Shaping a minibinder against a DUF6941 family protein

Our starting design is a 79-residue minibinder that lies against a DUF6941 family protein from Desulfotignum, or possibly one domain of it.

Target: MKIAKKIFTLVCDDIRLEIDGKISLMGIQDRDLVVDEIPYILPSLAIMISLEEMQTETSEINVIVKAPKVEAEQLKFVAPPDKAKDDNDAKLLVKLTPFRIKAEGEVKIQIKLPDAKKAITIHSFKIVQSDPLD

Starting binder: ESIYFESPEFGKVPDGDYSKNTTATKTVPDPDDPKKEIEVEIDVRVTVRKIPGEDILEVEFDYEDDDGKPTVHFALILN

Folding the sequences together gives this model.
């Protein structure tokens, strides 16, 4: 079962909400995250999740971030009770400050609805340590 | 292991900014049976800003990780 008709996910270095309601995404990540040492601390890691035409009547969305050797982080969003619209679109933005890297491996971004038995992975990327210079 | 944070319900949040001390739920391995998990509560300071005239809720969670280091999570809900 799909959570939404379309799901779009971006990972970036930072997000900001502008005064006029626009969203700025800085440092969009389009490949593996490469670091030159582990452990490493990113000042921030930001995630934008756009859900088009949600296939559920629930107002609760649980966002889960799983990273290697780090506690999974779960954020429950509660949408406004009355959208008064035909569309069931949602946009969720999460910023982790800092994002701690303790091991190489896959980072998974998941969504779970209250009625679902399992979370669904909507995005993933790898953390890779570069070779040292020698 | 996982840490669960909840945003306030959008309709129950007053306009403007506020902060409060509350808790989040963390699951950790049961010390008596490492194959099981138990829930514990951790202290969290939640800062909420509801932007007037927009369907936007800004939520910030401030807590300490297992090493005692400050950590901040930030979430936005947009309609």
């Amino acid at each position: 079962m799909k959570i939404a008709k379309k799901i779009f996910t971006l990972v970036c270095d930072d997000i900001r909400l502008e005064i006029d309601g626009k969203i700025s995404l800085m440092g969009i990540q389009d490949r593996d995250l490469v670091v030159d040492e582990i452990p490493y601390i990113l000042p921030s890691l930001a995630i934008m999740i756009s859900l088009e035409e949600m296939q559920t009547e629930t107002s609760e969305i649980n966002v889960i971030v799983k990273a290697p050797k780090v506690e999974a982080e779960q954020l429950k969003f509660v949408a406004p009770p009355d959208k008064a619209k035909d569309d069931n679109d949602a946009k969720l933005l999460v910023k982790l400050t800092p994002f701690r890297i303790k091991a190489e491996g896959e980072v998974k971004i998941q969504i779970k609805l209250p009625d679902a038995k399992k979370a669904i992975t909507i995005h993933s990327f790898k953390i890779v340590q570069s070779d040292p210079l020698d | 292991e996982s840490i669960y944070f909840e945003s306030p319900e959008f309709g129950k949040v007053p306009d403007g900014d506020y902060s409060k001390n509350t808790t989040a739920t963390k699951t950790v391995p049961d010390p008596d049976d490492p194959k099981k998990e138990i829930e514990v509560e951790i202290d969290v300071r939640v800062t909420v800003r509801k932007i007037p005239g927009e369907d936007i809720l800004e939520v910030e969670f401030d807590y300490e990780d297992d090493d005692g280091k400050p950590t901040v999570h930030f979430a936005l809900i947009l309609n």

The binder's first strand pairs, backbone to backbone, with target residues A72 to K76, while its fifth strand pairs with target K91 to T97. Nonpolar side chains meet target L17, L75, F77 and L93. Salt bridges join binder E6 to target K76, binder K26 to target E71, and binder D65 to target R100.

Every structure and outcome here is a computed prediction, not a laboratory measurement. Each candidate is made from the best design so far and compared with it. Residues belong to the binder unless marked as the target's.

1. Q: Is S7->D + L78->Q likely to make the binder stickier toward the target? A: No, likely far less sticky. S7 hydrogen-bonds to the backbone of target K76 and V78, and L78 rests against target I23, K91 and L93. The candidate cannot be placed reliably. Aspartate lacks serine's hydroxyl donor and glutamine suits a greasy patch poorly, so either could be responsible. We keep the starting design.

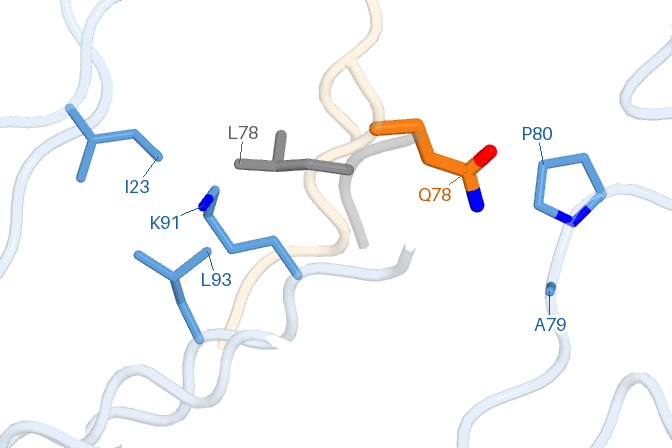
L78->Q, laid onto the earlier pose near target I23, K91 and L93, with the old side chain gray, the new one orange and target residues blue. Each close-up shows one of several predicted models, with close polar atoms joined by dashes; only those that persist from model to model count as bonds in the text.

2. Q: Would I3->E + F74->L make the binder better? A: Probably not; it looks worse, with an uncertain binding position. I3, in the first strand, lies against target E71, where a glutamate might be repelled. F74, in the fifth, leans on target K95, and leucine offers less surface. Neither is kept.

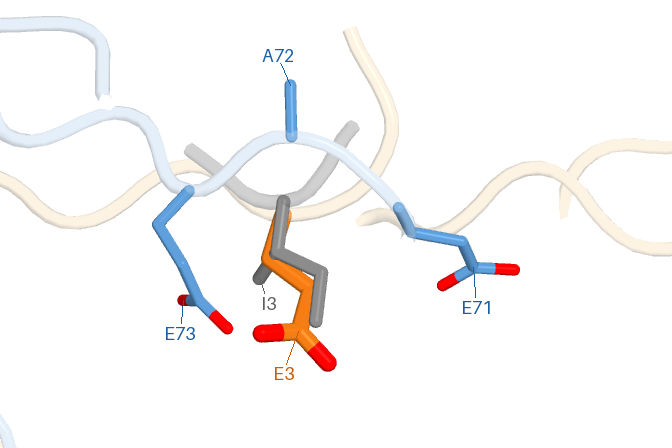
I3->E beside target E71, A72 and E73.

3. Q: With F5->Q + E6->Q, would you expect a stronger or weaker binder? A: Much weaker, by prediction. F5 touches target L75, and E6 forms a salt bridge with target K76. Glutamines remove both the ring and the charge, and no dependable arrangement emerges. We cannot apportion the blame, and the starting design stays.

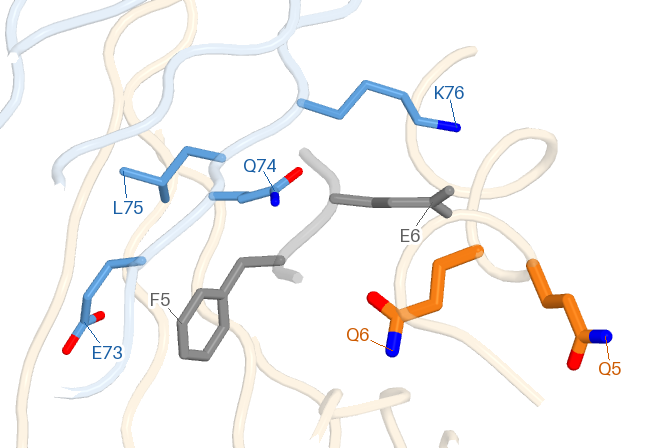
F5->Q + E6->Q, laid onto the earlier pose beside target E73 to K76.

4. Q: A quick check on F5->K: gain, loss, or wash? A: A large predicted gain. Lysine keeps the backbone bonds to target Q74 and K76, still touches target L75, and adds a salt bridge to target E73. A hydrocarbon stem with a positive tip plausibly suits these mixed surroundings. The fifth strand also slips along its partner, with T71 now pairing with target T97, so the new bridge may be only part of the story. This becomes the best design so far.

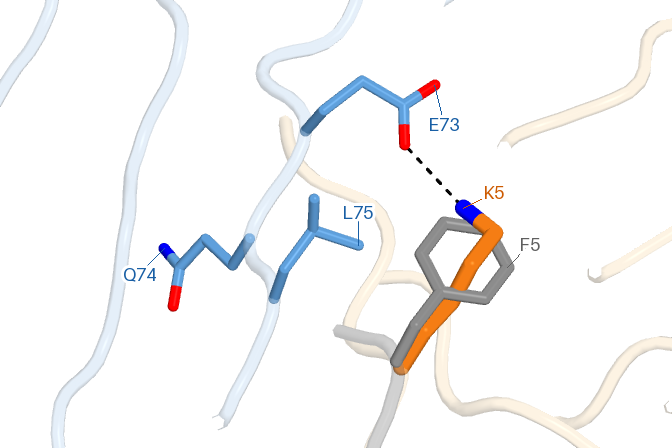
F5->K beside target E73, Q74 and L75.

5. Q: What binding outcome should we expect from F74->Y + A75->G? A: Likely impaired. F74 now nestles among target L75, F77 and V94, whereas tyrosine retains only target F77. Glycine keeps the backbone pairing with target L93 but loses alanine's packing there. Thinner nonpolar contact is a reasonable explanation, and we keep neither substitution.

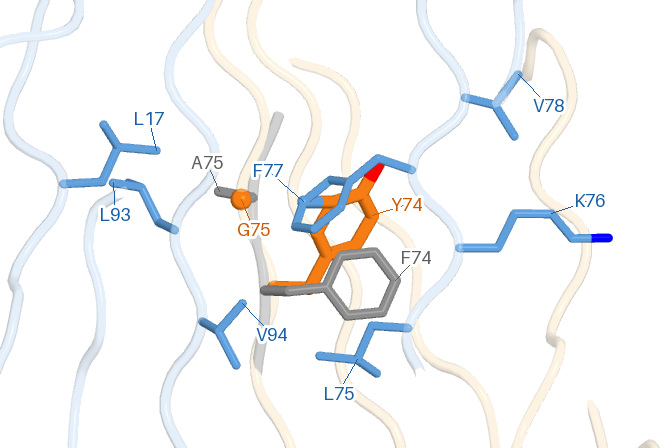
F74->Y + A75->G among target L75, F77, L93 and V94.

6. Q: Does I3->M + E58->L loosen the binder's hold? A: No, the predicted hold is about the same. Methionine preserves the backbone bonds to target A72 and Q74, which need no particular side chain. In the fourth strand, E58 lies against target L17, yet the greasier leucine only grazes it. Neither substitution is carried forward.

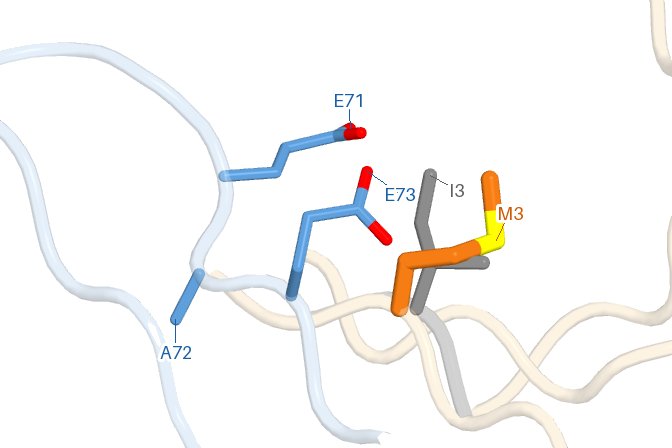
I3->M beside target E71, A72 and E73.

7. Q: Is K26->P + A75->L likely to make the binder stickier? A: No, likely far less sticky, and its placement becomes unclear. Proline removes the salt bridge from K26 to target E71 and may distort the second strand. Leucine might also crowd the spot where A75 meets target L93. Both are discarded.

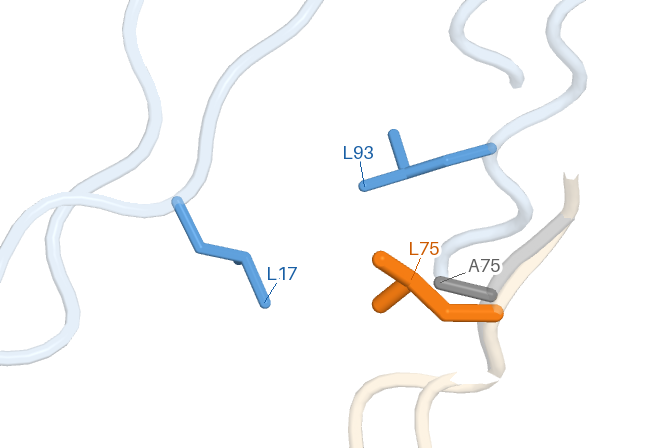
A75->L near target L17 and L93.

8. Q: Would K5->R + I56->F make the binder better? A: Probably not; it looks far worse. K5 bridges to target E73, while I56 just brushes target L17. Arginine preserves the charge, but both replacements are bulkier and might fit poorly. With no trustworthy model of the complex, that remains a guess, and we keep neither.

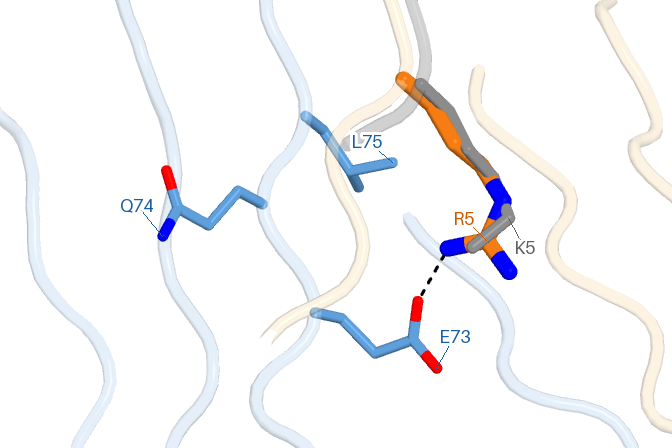
K5->R beside target E73, Q74 and L75.

9. Q: Would you expect K5->R + E9->Y + G68->V + V72->L to give a stronger or weaker binder? A: The prediction is much weaker, with no settled position. Besides changing lysine's bridge to target E73, this enlarges E9 against target V78, G68 near target R100, and V72 against target L75 and L96. Crowding is plausible, but arginine, never tested alone, cannot be singled out. All are dropped.

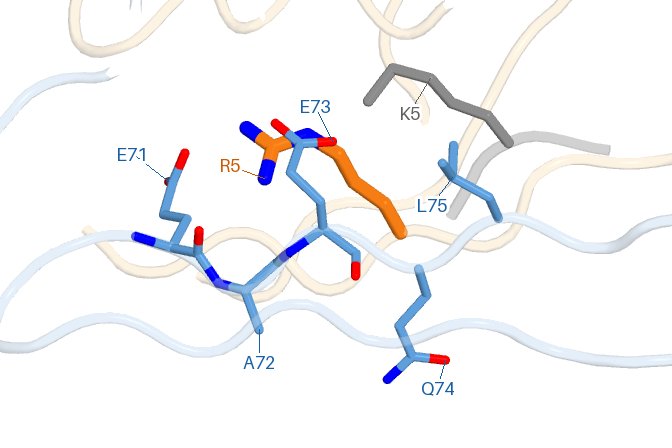
K5->R, laid onto the earlier pose beside target E71 to L75.

10. Q: Is D55->L + D67->E a gain, a loss, or a wash? A: A large predicted loss. In one loop, leucine trades D55's salt bridge with target K83 for contact with target P80, also removing a repulsion from target D87. In another, glutamate keeps D67's bridge to target K102 and adds one to target R100. The binder's first residues lose contact with target A72, but these mixed changes hardly explain so large a drop. Neither is kept.

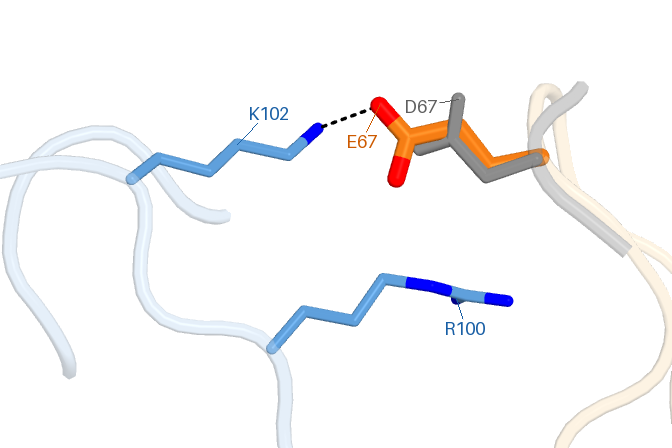
D67->E beside target R100 and K102.

11. Q: What outcome is expected from E6->D + E9->I + L76->F + N79->S? A: Likely much impaired, with no reliable docking arrangement. Aspartate shortens E6's reach toward target K76, and phenylalanine adds bulk where L76 meets target F77 and A79. E9 touches target V78, and N79 pairs with the backbone of target D89. The causes cannot be separated, and the candidate is set aside.

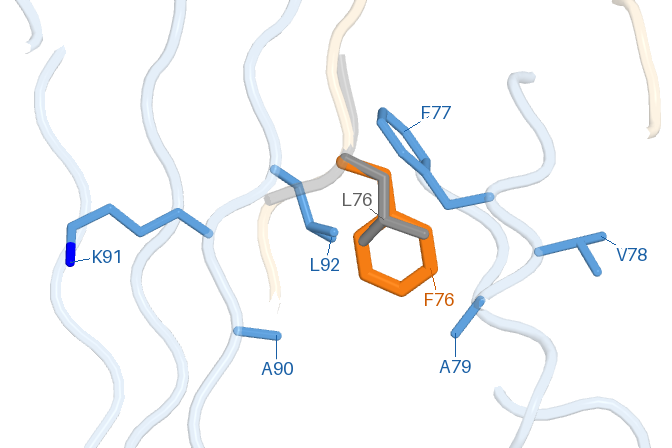
L76->F near target F77, A79 and L92.

12. Q: Does E1->G + K26->R reduce how well the binder holds on? A: No, the predicted hold becomes firmer. Glycine removes a negative charge beside target E71 while keeping the backbone bond to target A72. Arginine maintains position 26's salt bridge to that same glutamate. Relief of repulsion is an appealing explanation, though the substitutions arrive together. Both enter the best design so far.

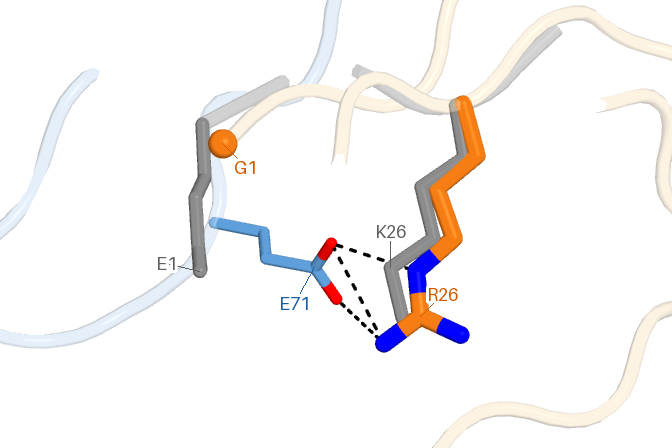
E1->G + K26->R around target E71.

13. Q: Is V72->T likely to make the binder stickier? A: No, likely less sticky. Threonine resembles valine in shape but is more polar. Valine's packing against target L96 gives way to a backbone bond with target T97, and the binder shifts. D66 approaches the like-charged target E71, and D67 leaves target R100. The cost may come from this rearrangement, and valine stays for now.

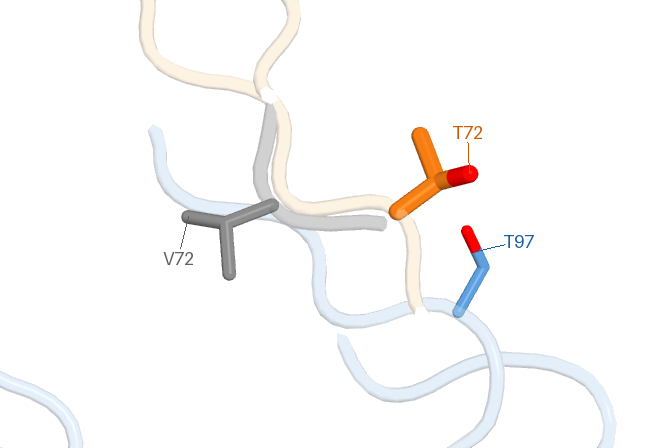
V72->T near target T97, with the old binder laid onto the new pose.

14. Q: Would K5->A + E6->Q make the binder better? A: Probably not; it looks far worse, and its position is unresolved. Alanine gives up the bridge to target E73, and glutamine removes the negative charge beside target K76. E6->Q also appears in candidate 3, which makes it suspect without isolating it. We keep neither.

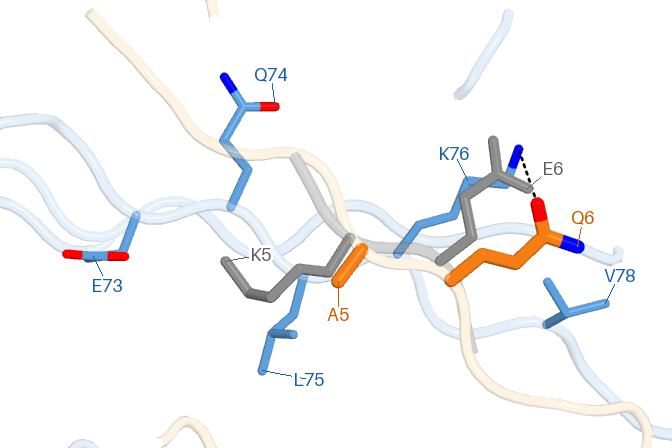
K5->A + E6->Q beside target E73, L75 and K76.

15. Q: With K5->F + T71->K + V72->T + F74->M, do you expect a stronger or weaker binder? A: Stronger, by prediction. Position 5 loses its bridge to target E73, but K71 supplies one from the fifth strand. The binder shifts, and T72 leaves valine's contact with target L96 to pair with target T97 in place of position 71. M74 exchanges phenylalanine's contacts with target L75, F77 and L92 for target I15 and K95. Since V72->T alone fares worse, context evidently matters; perhaps the relocated lysine suits this alignment. The whole set is carried forward.

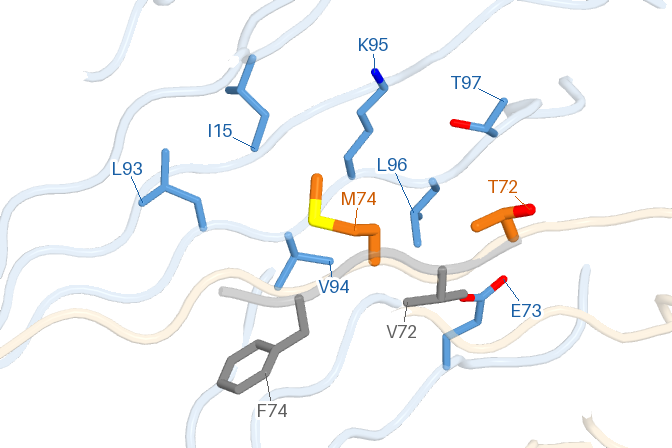
F74->M + V72->T near target I15, E73, K95 and T97.

16. Q: How about E9->D + H73->N: gain, loss, or wash? A: A predicted loss. The shorter aspartate still touches target V78. Asparagine keeps histidine's hydrogen bond to target E73 and its contact with target L96, but no longer reaches target V94. The ring may fill this space better, although E9->D could contribute. Neither is kept.

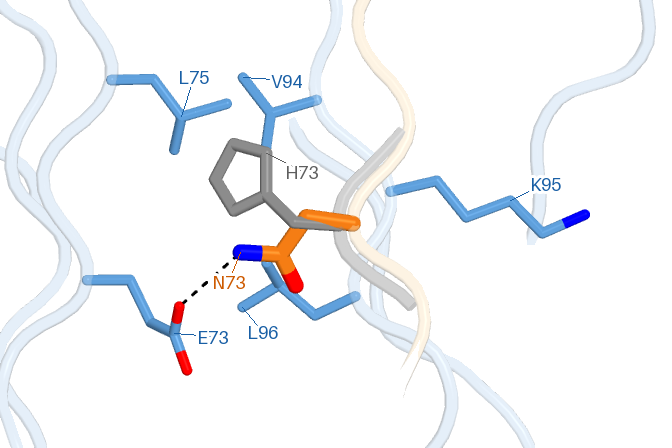
H73->N among target E73, V94 and L96.

17. Q: What should we expect from G1->E + R26->K + T27->K + H73->K? A: Likely much impaired binding, with no convincing placement. The first two substitutions undo candidate 12, returning an acid to the neighborhood of target E71. Lysine also replaces the histidine that meets target E73, V94 and L96, while T27 has no consistent target contact. Repulsion or lost packing could matter, and all are discarded.

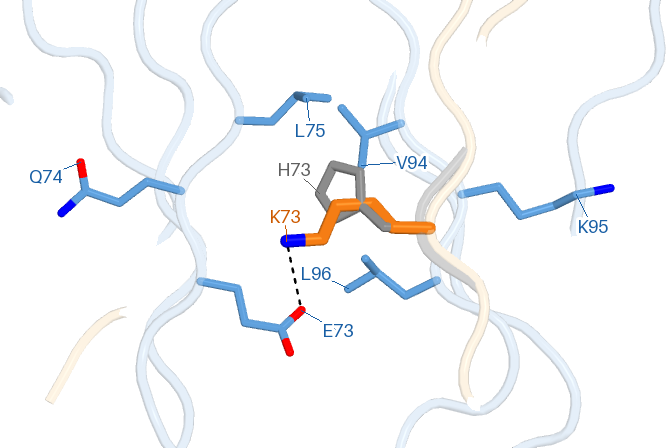
H73->K among target E73, V94 and L96.

18. Q: Does E54->L + P70->A weaken the hold? A: No, the predicted hold becomes firmer. Loop residue 54 only skims target D20 and G21, and position 70 target T97 and P98; the replacements add faint contact with target I19 and R100, respectively. The binder shifts, bringing F5 onto target L75 and F10 onto target P80, and easing D66's repulsion. Removing an acid near target D20 or freeing the fifth strand from proline might help, but the direct contacts explain little. Both are kept.

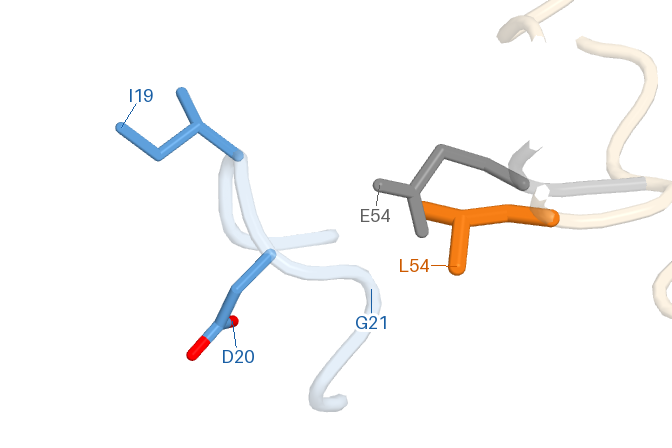
E54->L near target I19, D20 and G21.

19. Q: Is I56->T + M74->F likely to make the binder stickier? A: No, likely less sticky. Phenylalanine keeps methionine's present contacts with target L75 and F77 and adds target V94. The smaller, polar threonine, however, almost loses isoleucine's contact with target L17. That may outweigh the added packing, though neither substitution is isolated. Both are dropped.

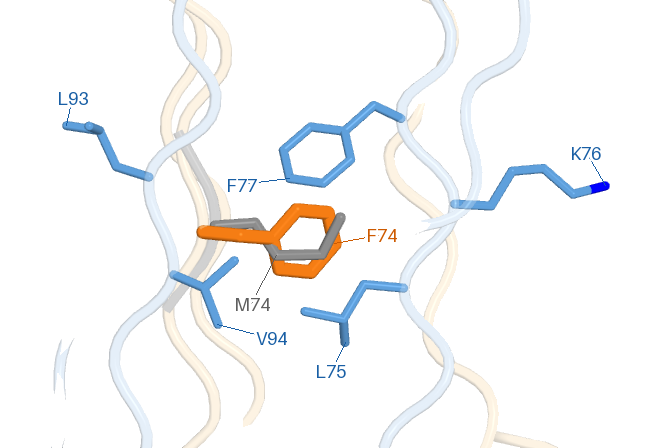
M74->F among target L75, F77 and V94.

The best design overall is candidate 18, confidently modelled and predicted to bind far better than the start. It carries E1->G + K26->R + E54->L + P70->A + T71->K + V72->T + F74->M, with position 5 back at phenylalanine.

Final binder: GSIYFESPEFGKVPDGDYSKNTTATRTVPDPDDPKKEIEVEIDVRVTVRKIPGLDILEVEFDYEDDDGKAKTHMALILN

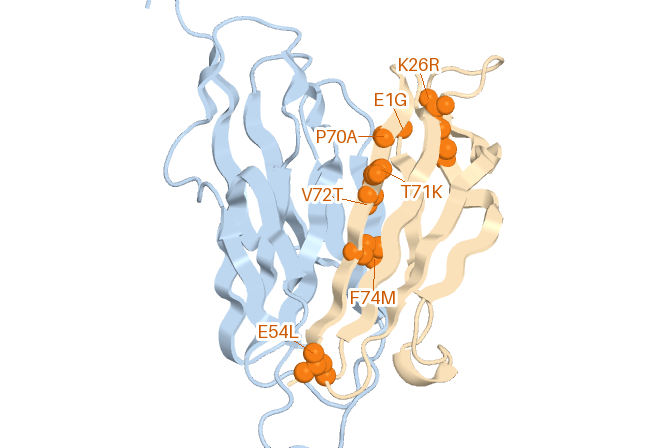
The final complex, with the target pale blue, the binder pale orange and side chains that differ from the start as orange spheres.

What does this target want? The predictions favor a pair of strand pairings: binder positions 1 to 7 along target A72 to K76, and 71 to 79 along target T97 to D89. The latter can slip, so judge each side chain in its current alignment.

They favor nonpolar side chains over the target's greasy surface: I56 on target L17, M74 on target L75 and F77, a small A75 on target L93, and I77 on target I23 and L93. Position 5 can take lysine or phenylalanine, depending on its surroundings. Around this core, they favor R26 facing target E71, hydrogen bonds from Y63 and T72 to target E73, and acids at 6, 55, 65 and 67 facing target K76, K85, R100 and K102, respectively.

They lean against acids at positions 1 and 3, neutralizing E6, replacing H73 with asparagine or lysine, proline at 26, and casually adding bulk or polarity at packed sites. These warnings come mostly from combined substitutions, so treat them as leads to test.